# Substitutions in a minibinder against the ribonuclease 3 DRBM domain

The target was the double-stranded RNA-binding (DRBM) domain of ribonuclease 3 from *Shewanella putrefaciens*.

Target sequence: DAKTLLQEYLQGLKKPLPDYQVINIEGDAHDQTFTVECRIEDLSQSVIGVASSRRKAEQIAAAQVLELLKK

Starting design, an 80-residue minibinder: SNEERELQSKINNSRRAIVEVKADIVETEAKIAYYEGLVNSGAASDADRDKLRRLKSDLRLFKQPLPKYQRQLAELLAQQ

Predicted starting complex, target first:
């Protein structure tokens, strides 16, 4: 999954692991929306993931970080 | 009926959300304890102190909706 790939990539470069933080939780119990921030040393701006669970939001943010690192 | 299926789905999703937020609370509390230990022993860096502040913010976010979620689950169960 994207979180694991990002972690392995950074570890291979001997860089700090990603830092994930929940910055917002909205909605009712049966219909939540999580907004998560992922920060890594190589990027000055954090990357946002939004999804129906914290774990899914983290995966989305990690996938976007990986896409940025391909550039 | 479709109405009964939709109600059960909301109940299931609400139960899952409550279980997950409680797990997030426990996990976050454990991380806070670790970083507070670094602070108390004098080993914490500025980055460690910043992480501790962010974890405390996370904990508040997880705890705040819990009473509302529990009330919403009770209301859904009353409709069965």
């Amino acid at each position: 999954d994207a979180k694991t790939l990002l972690q392995e990539y950074l570890q291979g470069l001997k860089k700090p692991l990603p830092d994930y933080q929940v910055i917002n939780i909205e909605g009712d119990a049966h219909d939540q929306t999580f907004t998560v921030e992922c920060r890594i040393e190589d990027l000055s701006q954090s990357v946002i993931g939004v999804a129906s669970s914290r774990r899914k939001a983290e995966q989305i943010a990690a996938a976007q970080v990986l896409e940025l690192l391909k550039k | 009926s479709n109405e009964e299926r939709e109600l059960q789905s909301k109940i299931n999703n609400s139960r899952r959300a409550i279980v997950e937020v409680k797990a997030d609370i426990v996990e976050t509390e454990a991380k806070i304890a670790y970083y507070e230990g670094l602070v108390n022993s004098g080993a914490a860096s500025d980055a460690d102190r910043d992480k501790l502040r962010r974890l405390k913010s996370d904990l508040r976010l997880f705890k705040q909706p819990l009473p509302k979620y529990q009330r919403q689950l009770a209301e859904l169960l009353a409709q069965q």

The site on the target comprised mainly a strand running from D19 to I25, the following loop from G27 to Q32, and the helical residues R54 and R55. The binder faced it with helices 1 and 2. All structures and binding effects described here were computed, and none was measured. Each mutant was made from and compared with the best design at that point, called the reference.

## 1. P65V+Q72D

In binder helix 2, P65 had no consistent target contact, while Q72 hydrogen-bonded to target D28 and the backbone of A29. Together the substitutions were predicted to stabilize the complex, and the mutant became the reference. V65 packed against target I25. D72 kept the backbone bond despite lying near the like-charged D28, which gained a salt bridge to binder K68. The added hydrophobic contact may have helped, but neither substitution was tested alone.

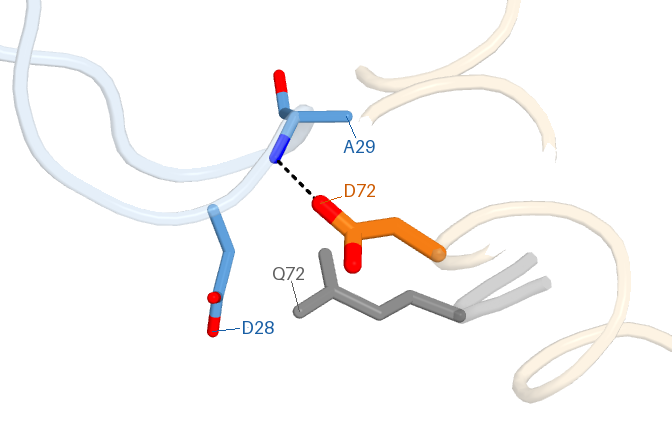
Q72D beside target D28 and A29, with the old side chain in gray, the new one in orange and target residues in blue. Here and below, any dashes link polar atoms that lie close in one sampled model; the text goes by what most predictions agree on, which may be fewer bonds.

## 2. K10E

K10, in binder helix 1, rested against target H30. Reversing its charge was predicted to destabilize the complex strongly. E10 still touched H30, so the contacts did not explain the loss. One possibility is that extra negative charge was unfavorable near a target loop bearing D28.

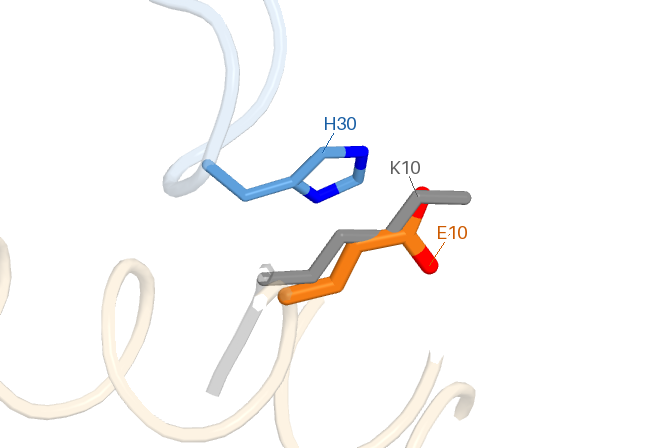
K10E beside target H30.

## 3. Y69R

Binder Y69, in helix 2, lay against target A29 and Q32 and hydrogen-bonded to the latter. A large destabilization was predicted with arginine. The mutant could not be placed reliably on the target, leaving its contacts unknown. A long, charged side chain may have fitted poorly against this loop.

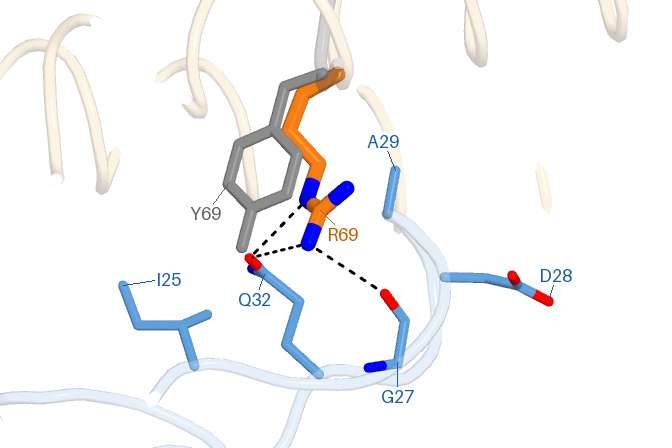
Y69R with target I25, G27, D28, A29 and Q32.

## 4. E20Y+D50E

E20 in binder helix 1 had no persistent partner on the target, and D50 in helix 2 only grazed target R39. The pair was predicted to destabilize the complex severely. No dependable binding geometry emerged, and the sparse original contacts offered no explanation.

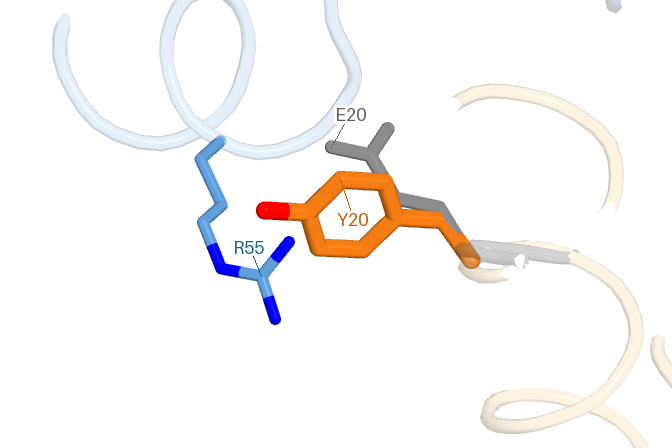
E20Y near target R55, with the mutant superimposed on the reference pose.

## 5. D72A

Binder D72 touched target D28 and A29 and hydrogen-bonded to the A29 backbone. Alanine was predicted to be strongly destabilizing, and the mutant's placement was uncertain. Losing a side chain capable of hydrogen bonding may have cost more than was gained by removing the charge beside D28.

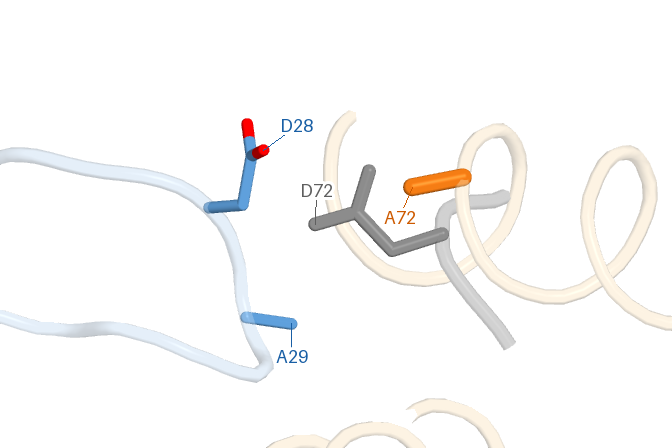
D72A beside target D28 and A29.

## 6. Y69N

In the reference, binder Y69 still contacted target A29 and hydrogen-bonded to Q32. Asparagine was predicted to stabilize the complex greatly and was carried forward. N69 preserved both interactions with a much smaller side chain.

Helix 1 also engaged differently. Binder S14 gained a hydrogen bond to the target H30 backbone, while binder D24 packed against target R54 and binder E27 formed a salt bridge with it. Binder A17 lost its contact with target A29, and binder K68 its salt bridge to target D28. Removing the bulky ring probably let the binder settle more favorably across the site.

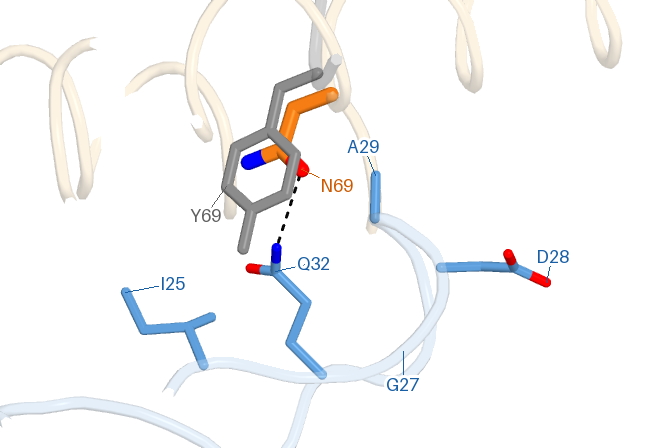
Y69N with target I25, G27, D28, A29 and Q32.

## 7. S14T

Binder S14, in helix 1, sat against target A29 and bonded to the H30 backbone. The prediction for threonine was a large destabilization. T14 still touched A29 but lost the hydrogen bond. Distant contacts also disappeared, including those of binder E27 with target R55 and binder D58 with the target V22 backbone. The extra methyl group may have crowded the loop and shifted the binder.

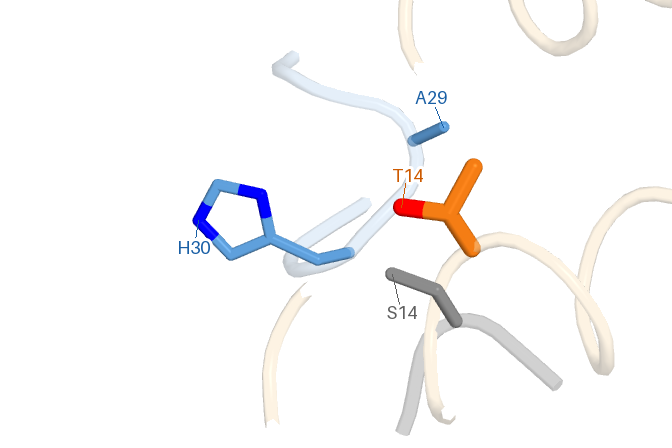
S14T beside target A29 and H30.

## 8. K10E+N13F

K10 and N13, about a turn apart in binder helix 1, both contacted target H30. Replacing them was predicted to destabilize the complex greatly, and the new contacts could not be assigned with confidence. K10E alone had been very unfavorable in an earlier reference, so the effect of phenylalanine remained unresolved.

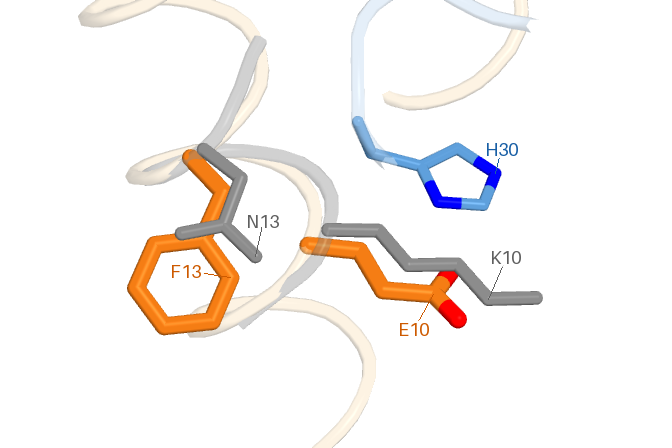
K10E+N13F near target H30, with the mutant overlaid on the reference pose.

## 9. N13W+F62Y

Binder N13 touched target H30, while F62 in helix 2 nestled among target V22, I25 and R54. This mutant was predicted to destabilize the complex. W13 retained H30, and Y62 retained V22 and I25 but no longer packed against target R54. Binder E27 also lost its salt bridge to target R55. The added hydroxyl may have suited this largely nonpolar patch poorly, although the tryptophan could also have been responsible.

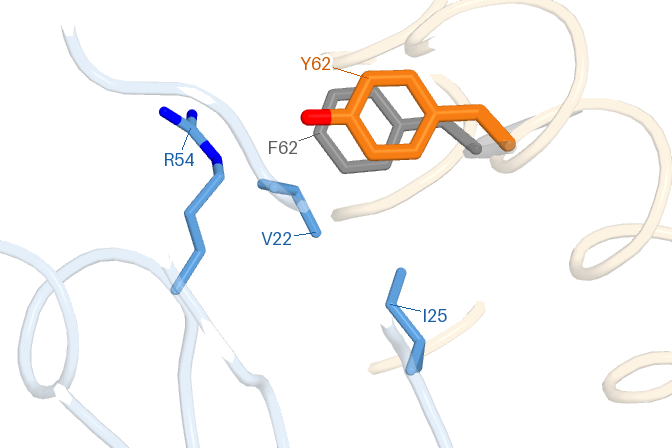
F62Y with target V22, I25 and R54.

## 10. E27Q+R54V

Binder E27, in helix 1, formed salt bridges with target R54 and R55. The binder's own R54, in helix 2, paired with target D19 and lay against Q21, near the like-charged target R39. Destabilization was predicted for the double mutant. Q27 only brushed target R54, and V54 kept just the Q21 contact. Loss of complementary charges was the likely cause, though the share of each position was unknown.

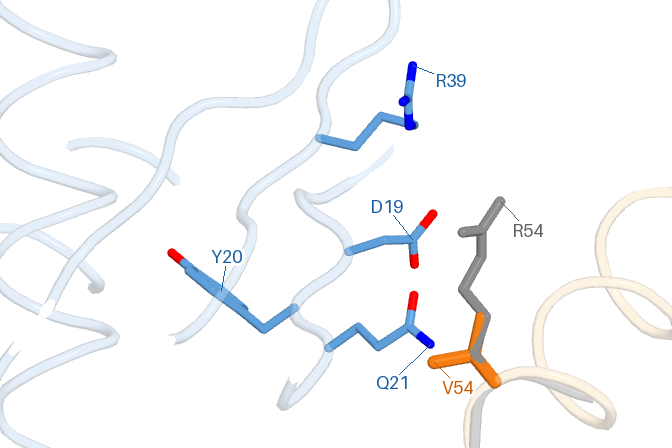
Binder R54V with target D19, Y20, Q21 and R39.

## 11. K10M+N69S

Binder K10 contacted target H30, and binder N69 touched target A29 and hydrogen-bonded to Q32. The combination was predicted to be highly destabilizing. M10 stayed against H30, but S69 scarcely reached A29 or Q32, and binder D24, E27 and F62 lost contacts with the target's helical arginines. Serine may have been too short to hold the loop, but its effect could not be separated from removal of the lysine.

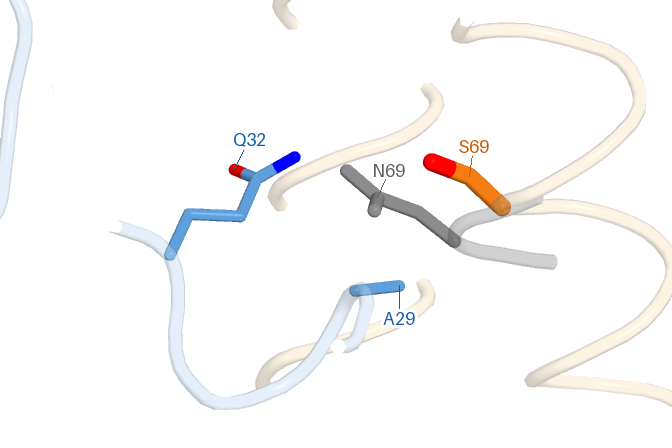
N69S beside target A29 and Q32.

## 12. V65E

Binder V65 packed against target I25. Glutamate here was predicted to destabilize the complex strongly. E65 still reached I25, but hydrogen bonds to the target loop backbone were rearranged: binder S14 and K68 lost theirs, while binder N13 and D72 gained bonds to H30. Holding a carboxylate against a hydrophobic side chain probably carried a desolvation cost that these bonds did not repay.

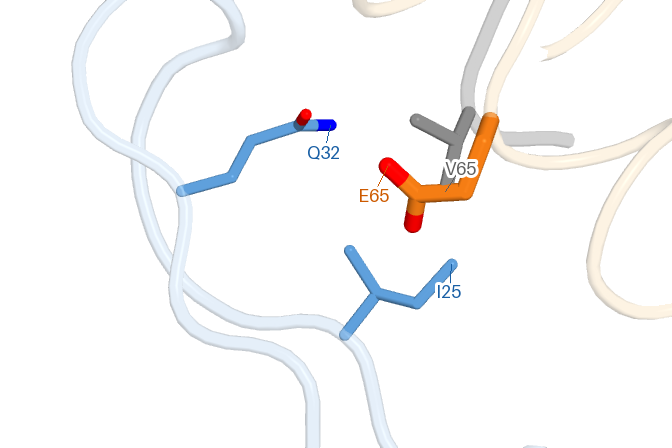
V65E with target I25 and Q32.

## 13. L76S

L76, near the end of binder helix 2, made only glancing contact with target H30. Serine was predicted to cause a large destabilization. S76 had no lasting target contact, and binder S14 lost its hold on target A29 and H30. Leucine favors helices more than serine does and may have supported the binder's shape next to the loop.

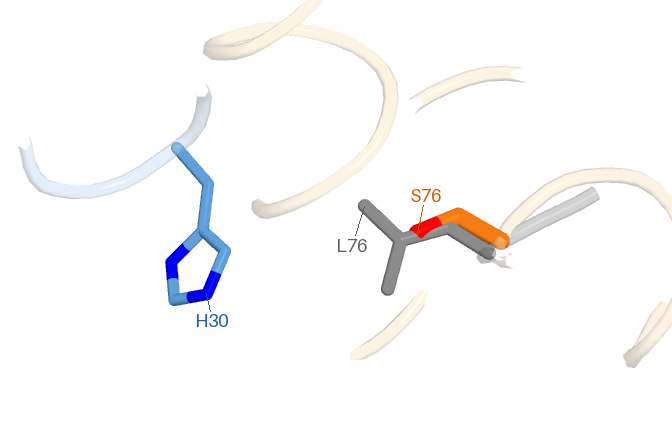
L76S near target H30.

## 14. D72S

Binder D72 lay close to target D28, touched A29 and bonded to its backbone. Serine was predicted to leave the stability of the complex essentially unchanged, and the reference was retained. S72 made only marginal contact with either residue. Binder K68 lost its bond to the target G27 backbone, while binder K51 gained one to the target Y20 backbone. That gain and relief of charge repulsion may have offset the losses. Serine is polar, unlike alanine, but the two were tested in different references.

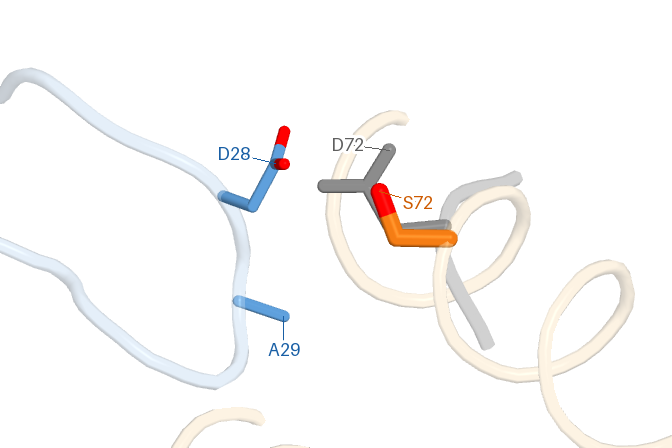
D72S beside target D28 and A29.

## 15. L61K

Binder L61, in helix 2, lay across target V22, N24 and I25. Lysine was predicted to stabilize the complex, and this mutant became the reference. K61 packed against target V22 and I23, and binder D72 regained packing with target D28. No new salt bridge appeared to account for the gain. The lysine's methylene groups may have covered the strand while its charged tip stayed in water.

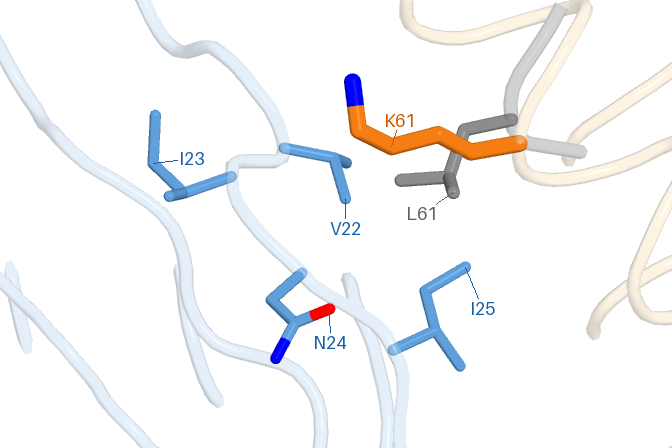
L61K with target V22, I23, N24 and I25.

## 16. K10Y+D58T

Binder K10 touched target H30, while D58 in helix 2 contacted target Q21 and V22 and hydrogen-bonded to the V22 backbone. These substitutions were predicted to destabilize the complex severely. Y10 remained against H30, but T58 lost the bond and only skimmed the strand, and binder K61 lost contact with V22. Aspartate may have anchored helix 2 to the strand, though replacing K10 could also have contributed.

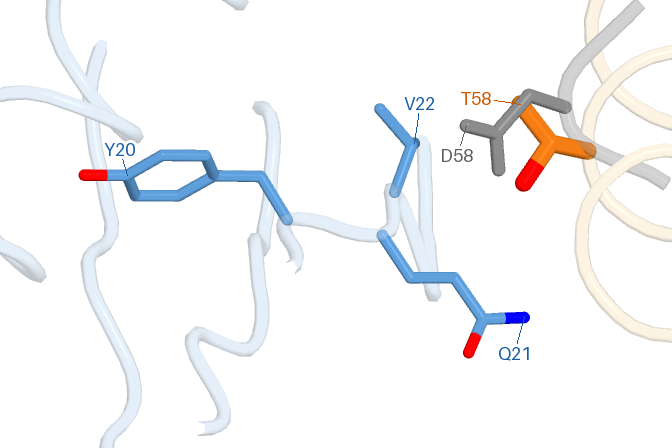
D58T with target Y20, Q21 and V22.

## Final design and preferences of the target

The best design was mutant 15, which carried L61K+P65V+Y69N+Q72D. It was predicted to form a far more stable complex than the starting design, and its interface was modelled with confidence.

Final sequence: SNEERELQSKINNSRRAIVEVKADIVETEAKIAYYEGLVNSGAASDADRDKLRRLKSDLRKFKQVLPKNQRDLAELLAQQ

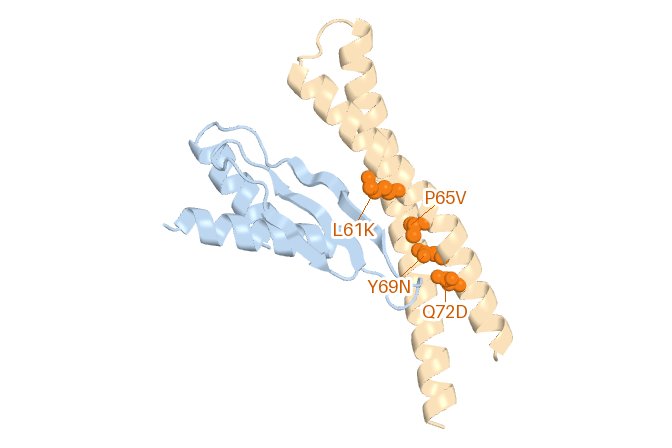
The final complex, with the target in pale blue, the binder in pale orange and side chains differing from the start as orange spheres.

Along the target strand, the predictions favored nonpolar packing on V22, I23 and I25, supplied by binder F62, V65 and the aliphatic part of K61, with binder D58 bonding to the V22 backbone. Complementary charges flanked this patch: acidic binder residues at 24 and 27 faced the target's R54 and R55, and basic ones at 51 and 54 faced target D19.

At the target loop, the predictions favored compact hydrogen-bonding side chains on the binder: serine at 14, asparagine at 69, and aspartate or serine at 72. Binder K68 bonded to the target G27 backbone, and binder K10 and N13 lay against target H30. Every mutant lacking K10 fared much worse, although only glutamate was tested there alone.

Single substitutions argued against a negative charge at binder position 10 or 65, threonine at 14, a bulky residue at 69, alanine at 72 and serine at 76. The last showed that a residue with little direct target contact could still matter greatly to predicted stability.